# Designing a nanobody against YtxJ

The target is the bacterial bacillithiol system redox-active protein YtxJ: MGLFSRNKSKPEAKPIKVWNELSSIEQLNELVVAAQDKPVVIFKHSTRCGISSMAWNSFRNNWTSEDTLADVYVLDLLNHRDVSNEITEVTGVYHQSPQAIVLKGAEVIYEATHSGIDARQIESILRKR

The starting binder is a 119-residue nanobody (VHH): QVKLEESGGGLVQAGRSLRLSCAASEHIDSLSAMGWFRQAPGKERESVAVIDIRTGSTSYADSVKGRFTISRDNAKKTLYLQMNSLKPEDTAVYYCAAQPYEDPDLDSWGQGTQVTVSS

Predicted complex (target, then binder):
């Protein structure tokens, strides 16, 4: 039973977004390949860090785009440090937490940290590229 | 590893202002971010304001936007929270937090300072 799809018939309720989880190096490799066709947003989040939680909540509240604009993934840094390290190797972007990285093809087209992460700016960049 | 010590809390009447300070044991430039958090009795700790040290960009909780301002003084190794138009709902223990640049996955916390806003 899909918990959230059945509530779409209630027009006054905002749909609950379920975010994709990034949890393995194999998955990251697939996402890098998929980024050739469709942009991928990776949000690196430390679940025990209050600063990271504030940024993640702000990102979720401000991201309104349909899934067709980009695939959005959240990485739980504390449980998947191997994946976090591999992102640095693949992208060349020095690790920070929280950090948002946007891939299109082999290119990092956006990177920001902490209060600099801006979901509306990411959406704007993706719509113009 | 960074030590943080909050000060400036106290009892204040609603509608008045208070400025909190957080003294850091290291130069702020060695940190990636700092922030203020608060915990009211019987509630979970919540974020109030965060500043990205490298860029200076700031974020605020909706409940404090327009009333609270986060700022810093690098020479004094001090983070500030200017709290204007205080409400009884702002009553809480306020905590300073920092992320070291070299190990940003976890933050360091101060001991907290009590702010009590009376009607």
């Amino acid at each position: 039973m899909g918990l959230f799809s059945r509530n779409k018939s209630k027009p006054e309720a905002k749909p609950i977004k379920v975010w994709n989880e990034l949890s393995s190096i194999e998955q990251l490799n697939e996402l890098v390949v998929a980024a050739q066709d469709k942009p991928v947003v990776i949000f690196k989040h430390s679940t025990r860090c209050g600063i990271s939680s504030m940024a993640w909540n702000s990102f979720r509240n401000n991201w309104t785009s349909e899934d067709t604009l980009a695939d959005v993934y959240v990485l739980d840094l504390l449980n998947h440090r191997d994946v976090s390290n591999e992102i640095t190797e693949v992208t060349g972007v020095y690790h920070q937490s929280p950090q948002a990285i946007v891939l299109k093809g082999a290119e990092v087209i956006y990177e920001a940290t902490h209060s600099g992460i801006d979901a509306r700016q990411i959406e704007s960049i993706l719509r113009k590229r | 590893q960074v030590k943080l010590e909050e000060s400036g809390g106290g009892l204040v009447q609603a509608g008045r202002s208070l400025r909190l300070s957080c003294a850091a044991s290291e130069h702020i430039d060695s940190l990636s971010a700092m922030g203020w958090f608060r915990q009211a009795p019987g509630k979970e700790r919540e974020s109030v304001a965060v500043i990205d040290i490298r860029t200076g960009s700031t974020s605020y909780a909706d409940s404090v936007k327009g009333r609270f301002t986060i700022s810093r003084d690098n020479a004094k190794k001090t983070l500030y929270l200017q709290m204007n138009s205080l409400k009884p709902e702002d009553t809480a223990v306020y905590y300073c937090a920092a992320q070291p640049y070299e190990d940003p996955d976890l933050d360091s916390w101060g001991q907290g300072t009590q702010v009590t806003v009376s009607s």

The site on the target includes helical residues G50, I51, M54, A55, S58, L77 and L78, strand residues S46, E111 and T113, and loop residues R48, C49, Y94 to S97 and H114 to G116. Numbering is sequential along each chain, with no antibody scheme.

All structures and effects here are computed predictions about the interface, not measurements. Every substitution is in the nanobody, and each variant is built on and compared with the working design, the best one so far.

1. Q: What does A33V do in CDR1?

A: The predicted effect is negative. Alanine sits against target I51 and H114, whereas valine keeps only H114. Binder V50 also loses touch with target I51 and M54, although framework residues find new contacts. The branched side chain may be too bulky to let its neighbors settle.

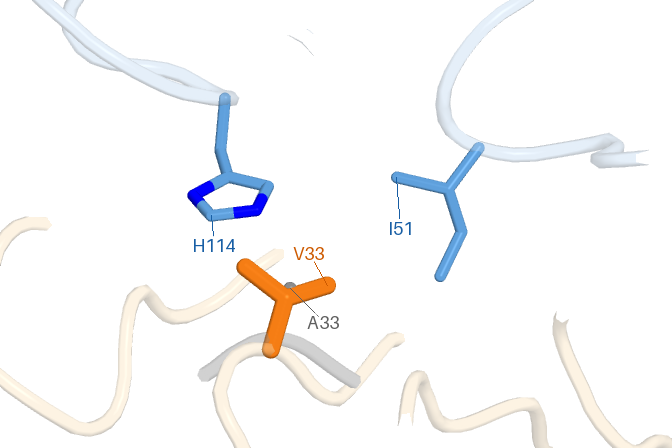
A33V near target I51 and H114, with the old side chain gray, the new one orange and target residues blue. Throughout, dashed lines are the polar contacts of just the one model drawn; some don't hold up in repeat predictions, and the text doesn't count them.

2. Q: How does S32V+D52E, spanning CDR1 and CDR2, fare?

A: The calculation disfavors it. Binder S32 only grazes target Q96 and H114, but binder D52 hydrogen bonds to target T113, H114 and, through backbone, S115. Glutamate may overshoot these partners. The variant has no reliable modelled placement, however, and neither substitution can be blamed alone.

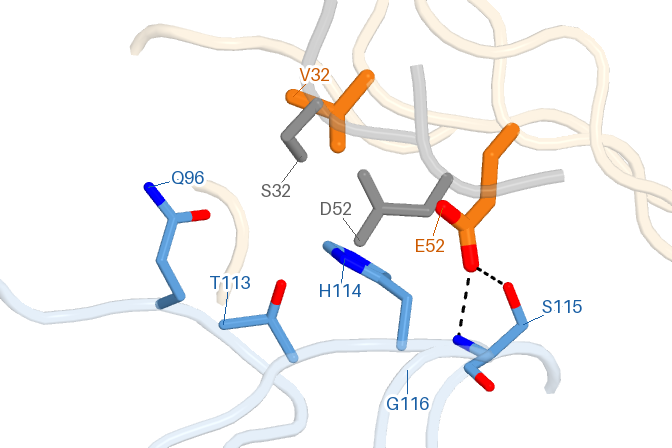
S32V+D52E with target Q96 and T113 to G116.

3. Q: What happens with D52T in CDR2?

A: Predicted affinity decreases. Threonine still rests against target H114, but the hydrogen bonds to target T113, H114 and S115 disappear. A lone hydroxyl apparently cannot replace the aspartate's carboxylate.

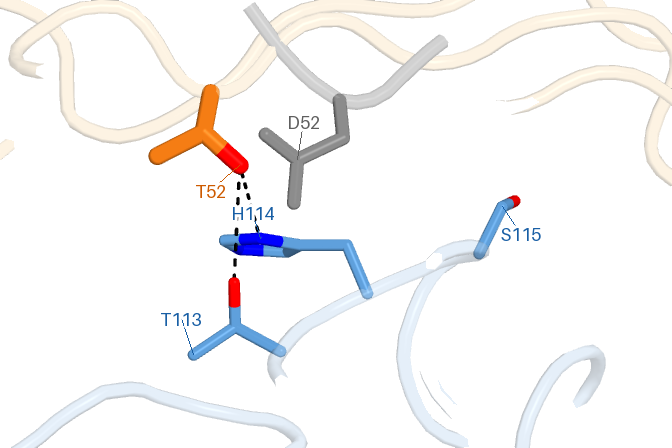
D52T with target T113, H114 and S115.

4. Q: What is the effect of S57H in CDR2?

A: It is predicted to be neutral, so serine stays. The backbone hydrogen bond to target S115 survives, as suits a bond that needs no particular side chain. Histidine also reaches target G116, while binder D105 loses its salt bridge to target R81, with no net gain.

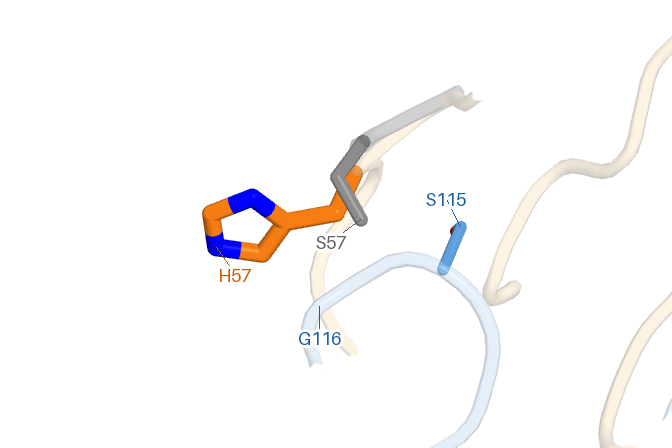
S57H beside target S115 and G116.

5. Q: How does the CDR2 pair V50A+D52Y compare?

A: The predicted effect is negative. Alanine shortens a side chain that lies against target I51 and M54, and tyrosine replaces the hydrogen-bonding aspartate with a large ring. Either could hurt, but the binding geometry is too uncertain to say which contacts remain.

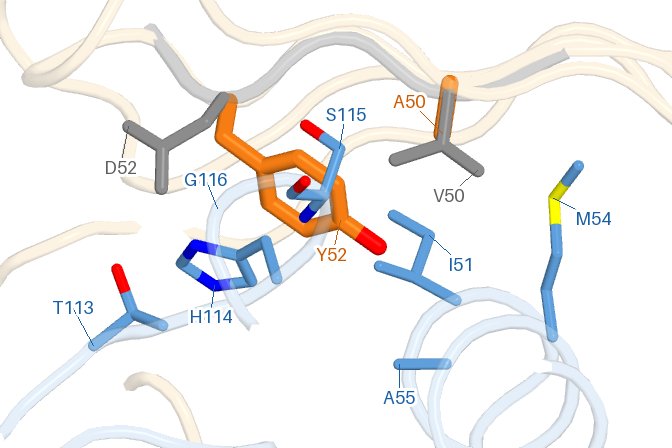
V50A+D52Y overlaid on the earlier design's pose, with target I51, M54, A55 and T113 to G116.

6. Q: What does L106T do in CDR3?

A: Predicted affinity is essentially unchanged, and leucine is retained. Leucine touches target L78, while the smaller, more polar threonine has no consistent partner. That hydrophobic contact seems to contribute little.

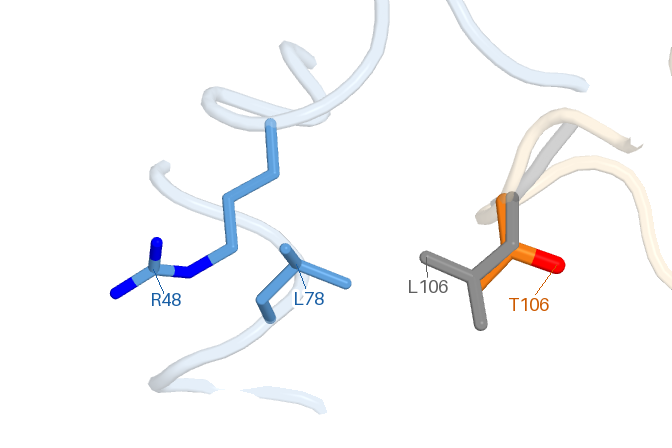
L106T near target R48 and L78.

7. Q: What follows from D105N in CDR3?

A: It is predicted to be deleterious. Aspartate forms a salt bridge with target R81, a hydrogen bond with target H95 and a backbone hydrogen bond with target S46. Asparagine has a similar shape but no charge, suggesting that an acid helps here. Without a dependable pose for the variant, that reading is tentative.

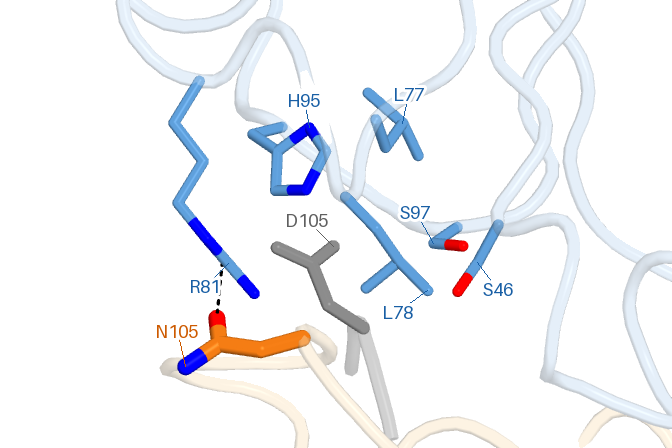
D105N with target S46, L77, L78, R81, H95 and S97.

8. Q: How does D52V fare in CDR2?

A: It is disfavored by the calculation. Valine's side chain cannot hydrogen bond, so it presumably offers little to the polar groups of target T113 and H114. The model does not settle on a trustworthy arrangement.

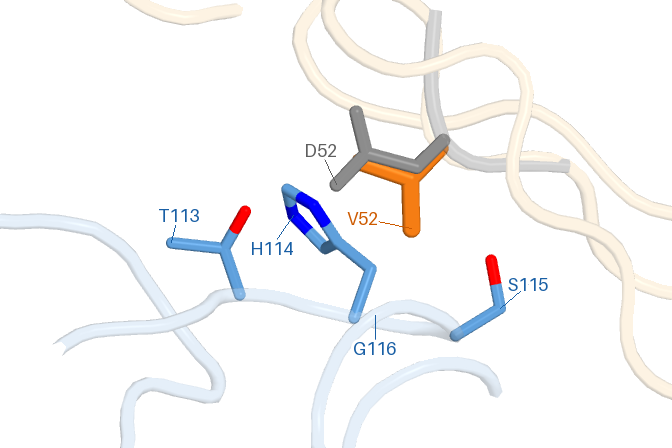
D52V overlaid on the earlier design's pose, with target T113 to G116.

9. Q: What is the effect of S59L in CDR2?

A: Predicted affinity increases greatly, and this becomes the working design. Serine hardly reaches target M54 and S115, whereas leucine nestles against both and against target S58. It probably fills spare room beside the helix, where methionine makes a good nonpolar partner. Elsewhere, binder S32 gains a hydrogen bond to target Q96, and binder D105 meets target L77.

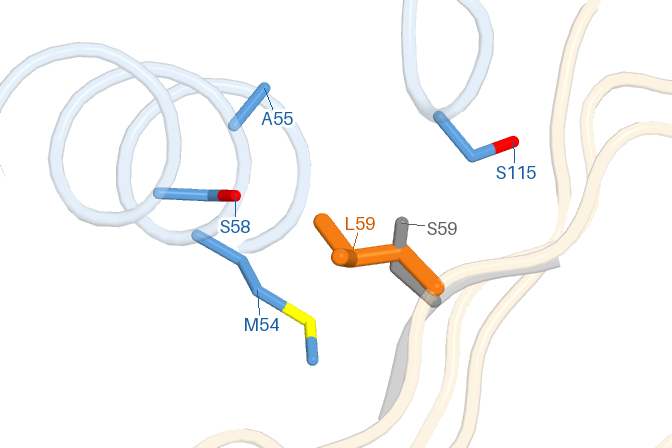
S59L with target M54, A55, S58 and S115.

10. Q: What happens with T58A+L59S in CDR2?

A: The predicted effect is strongly negative. Binder position 58 just brushes target S115 as either residue. Serine at 59 gives up target M54 and S58, and the hydrogen bonds from binder S32 and Y101 to target Q96 vanish. Undoing S59L is the likely cause, though a contribution from T58A cannot be excluded.

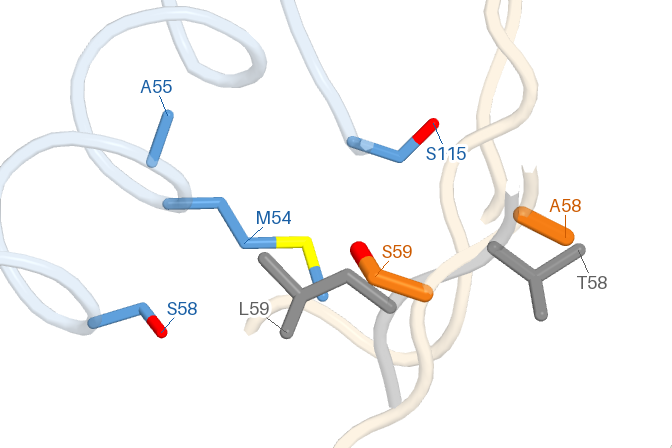
T58A+L59S with target M54, A55, S58 and S115.

11. Q: What does D107E do in CDR3?

A: The calculation favors it, and it joins the working design. Like aspartate, glutamate touches target C49 and hydrogen bonds to the backbone of target G50, but it also reaches the backbone of target I51. The longer arm probably presents its carboxylate better to the free amide groups at the start of this helix. Meanwhile, binder D105 trades its bond to target S46 for contact with target L78.

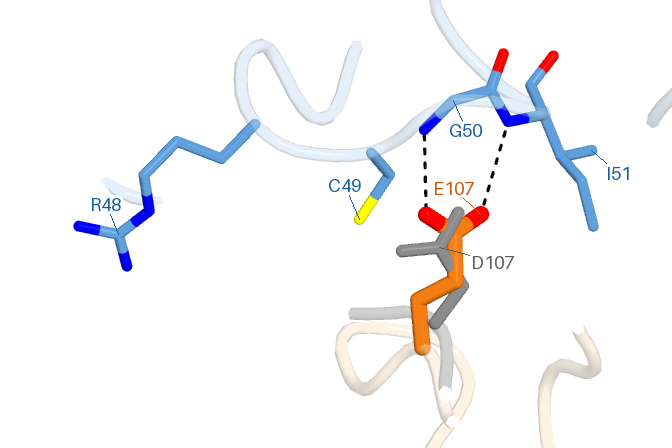
D107E with target R48, C49, G50 and I51.

12. Q: How does D52Y fare on its own in CDR2?

A: Predicted affinity decreases sharply. No convincing pose emerges, so the structural cause is uncertain. A bulky ring plausibly cannot reproduce aspartate's close hydrogen bonding to target T113, H114 and S115, in keeping with the other replacements tried here.

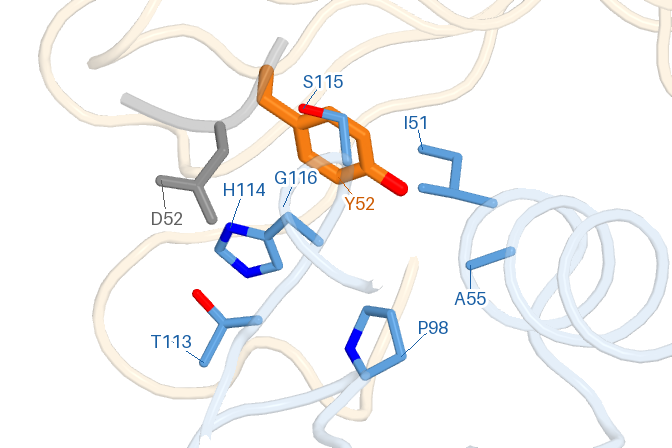
D52Y with target I51, A55, P98 and T113 to G116.

13. Q: How does the CDR3 pair Q99I+D105E compare?

A: It is predicted to be beneficial, and both substitutions are carried forward. Isoleucine drops glutamine's hydrogen bond to target H114 but lies against target C49 as well as I51, a suitably nonpolar patch. Glutamate keeps target L78 and the hydrogen bond to target H95 while losing the R81 salt bridge, so that bridge appears dispensable. Binder S32 now bonds to target H114, and binder P104 touches target S97. The gain cannot be assigned to either substitution alone.

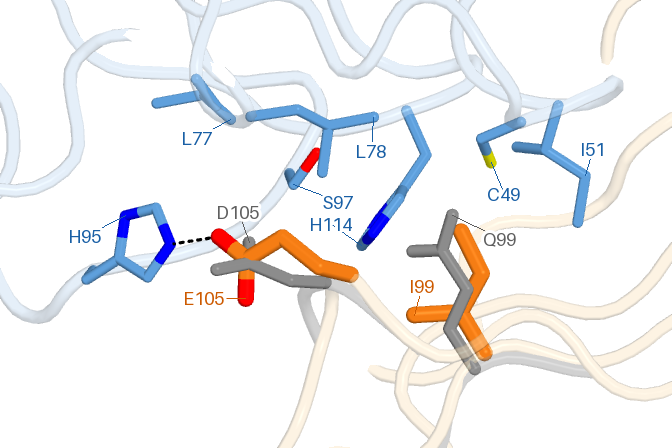
Q99I+D105E with target C49, I51, L77, L78, H95, S97 and H114.

14. Q: What follows from R54D+P104L, in CDR2 and CDR3?

A: The predicted effect is negative. Binder R54 forms a salt bridge with target E111, which the like-charged aspartate cannot do. Leucine at 104 stays near target H95 to S97 but lacks proline's rigidity. Despite new bonds elsewhere, binder S32 loses its hydrogen bonds and binder Y101 leaves target Y94. Charge reversal, a looser loop or both could be responsible.

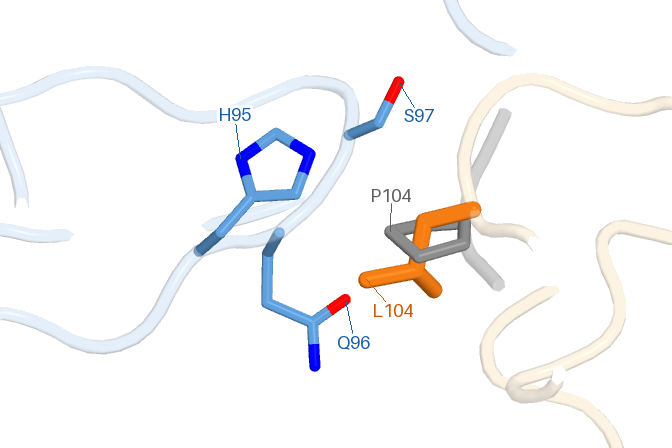
P104L with target H95, Q96 and S97.

15. Q: What does V50Q do in CDR2?

A: The calculation shows no clear preference, so valine remains. Glutamine preserves the contacts with target I51, M54 and S115 and adds hydrogen bonds to the backbone of I51 and S115. The cost of taking a polar amide out of water may cancel their benefit.

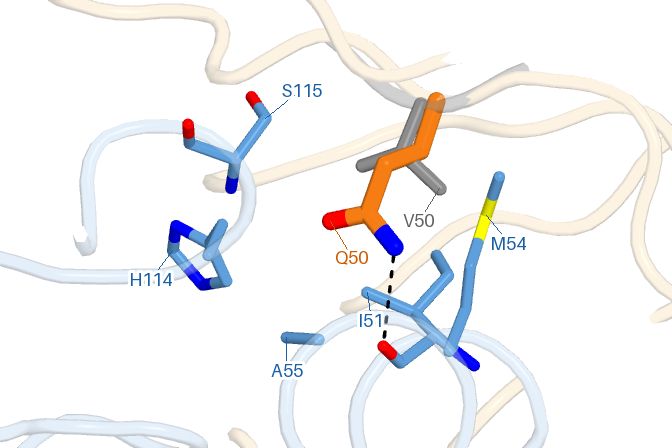
V50Q with target I51, M54, A55, H114 and S115.

16. Q: How does S32D+I51T, spanning CDR1 and CDR2, fare?

A: It is predicted to be highly deleterious. Aspartate at 32 touches target H114 but loses serine's hydrogen bonds to it and to target Q96. Binder Y101 also loses target Y94 and its bond to Q96. Binder position 51 has little target contact either way, though threonine could disturb the nanobody's own packing. The two effects are not separated.

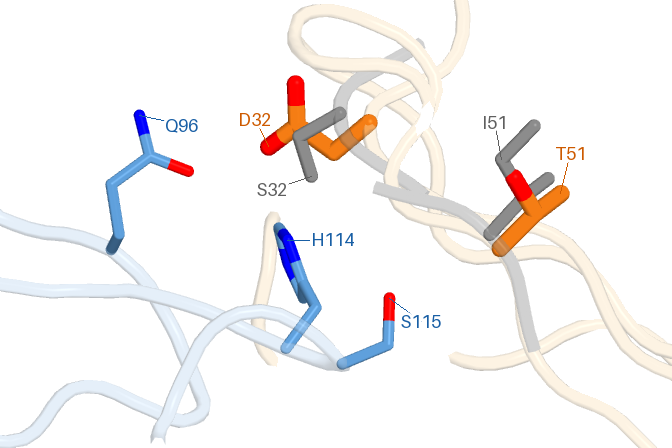
S32D+I51T with target Q96, H114 and S115.

17. Q: What is the effect of I99L in CDR3?

A: It is predicted to be neutral, and isoleucine is kept. Leucine holds on to target I51 but not C49, while binder E105 picks up target S97. Either hydrophobic shape seems adequate here.

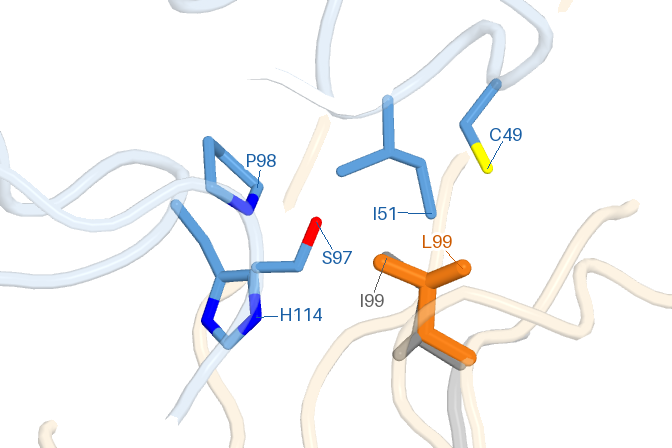
I99L with target C49, I51, S97, P98 and H114.

18. Q: What happens with L59Q+Y101I, in CDR2 and CDR3?

A: Predicted affinity decreases. Glutamine at 59 still meets target M54 and S115 and hydrogen bonds to target S58. Isoleucine at 101 only skims target Y94 and Q96, where tyrosine fits closely and makes a backbone hydrogen bond to Q96. Losing the aromatic ring may matter, as may making position 59 polar, but neither is isolated.

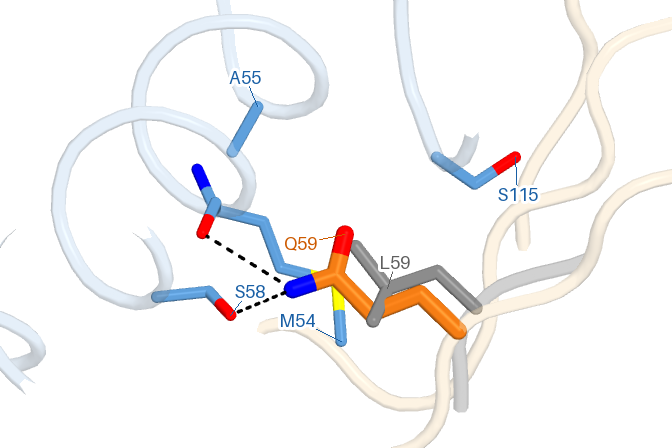
L59Q with target M54, A55, S58 and S115.

The best design overall is variant 13, which carries S59L+Q99I+D105E+D107E. Its interface is confidently modelled, and its predicted binding is far better than that of the starting nanobody.

Its sequence is: QVKLEESGGGLVQAGRSLRLSCAASEHIDSLSAMGWFRQAPGKERESVAVIDIRTGSTLYADSVKGRFTISRDNAKKTLYLQMNSLKPEDTAVYYCAAIPYEDPELESWGQGTQVTVSS

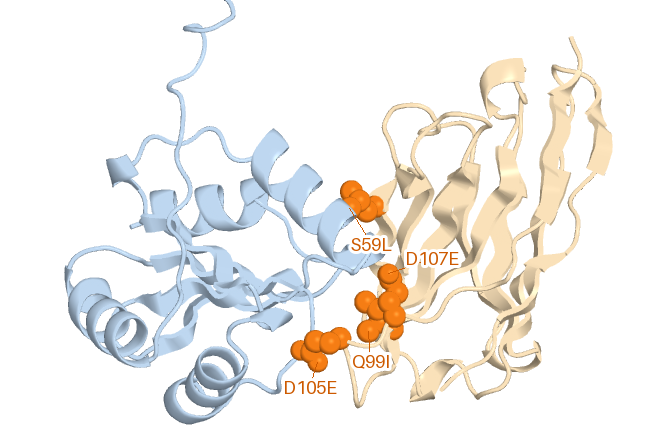
The final complex, with the target pale blue, the binder pale orange and side chains that differ from the start as orange spheres.

What does this target want from a binder? The predictions favor nonpolar cover for target C49, I51 and M54. Leucine at binder 59 gives the largest predicted gain from a single substitution, supported by a small alanine at 33 and isoleucine or leucine at 99. Binder 50 accepts valine or glutamine.

Around this patch, they favor well-placed acids: aspartate at binder 52 for target T113 to S115, glutamate at 107 for the backbone of target G50 and I51, and an acid at 105 near target H95. Binder S32, R54, Y101 and P104 look worth keeping, although they are changed only in pairs. Binder 57 and 106 tolerate the replacements tried.

The calculations argue against replacing binder D52, enlarging A33 to valine, shrinking L59 to serine or neutralizing position 105. Extra hydrogen bonds alone do not ensure better predicted binding.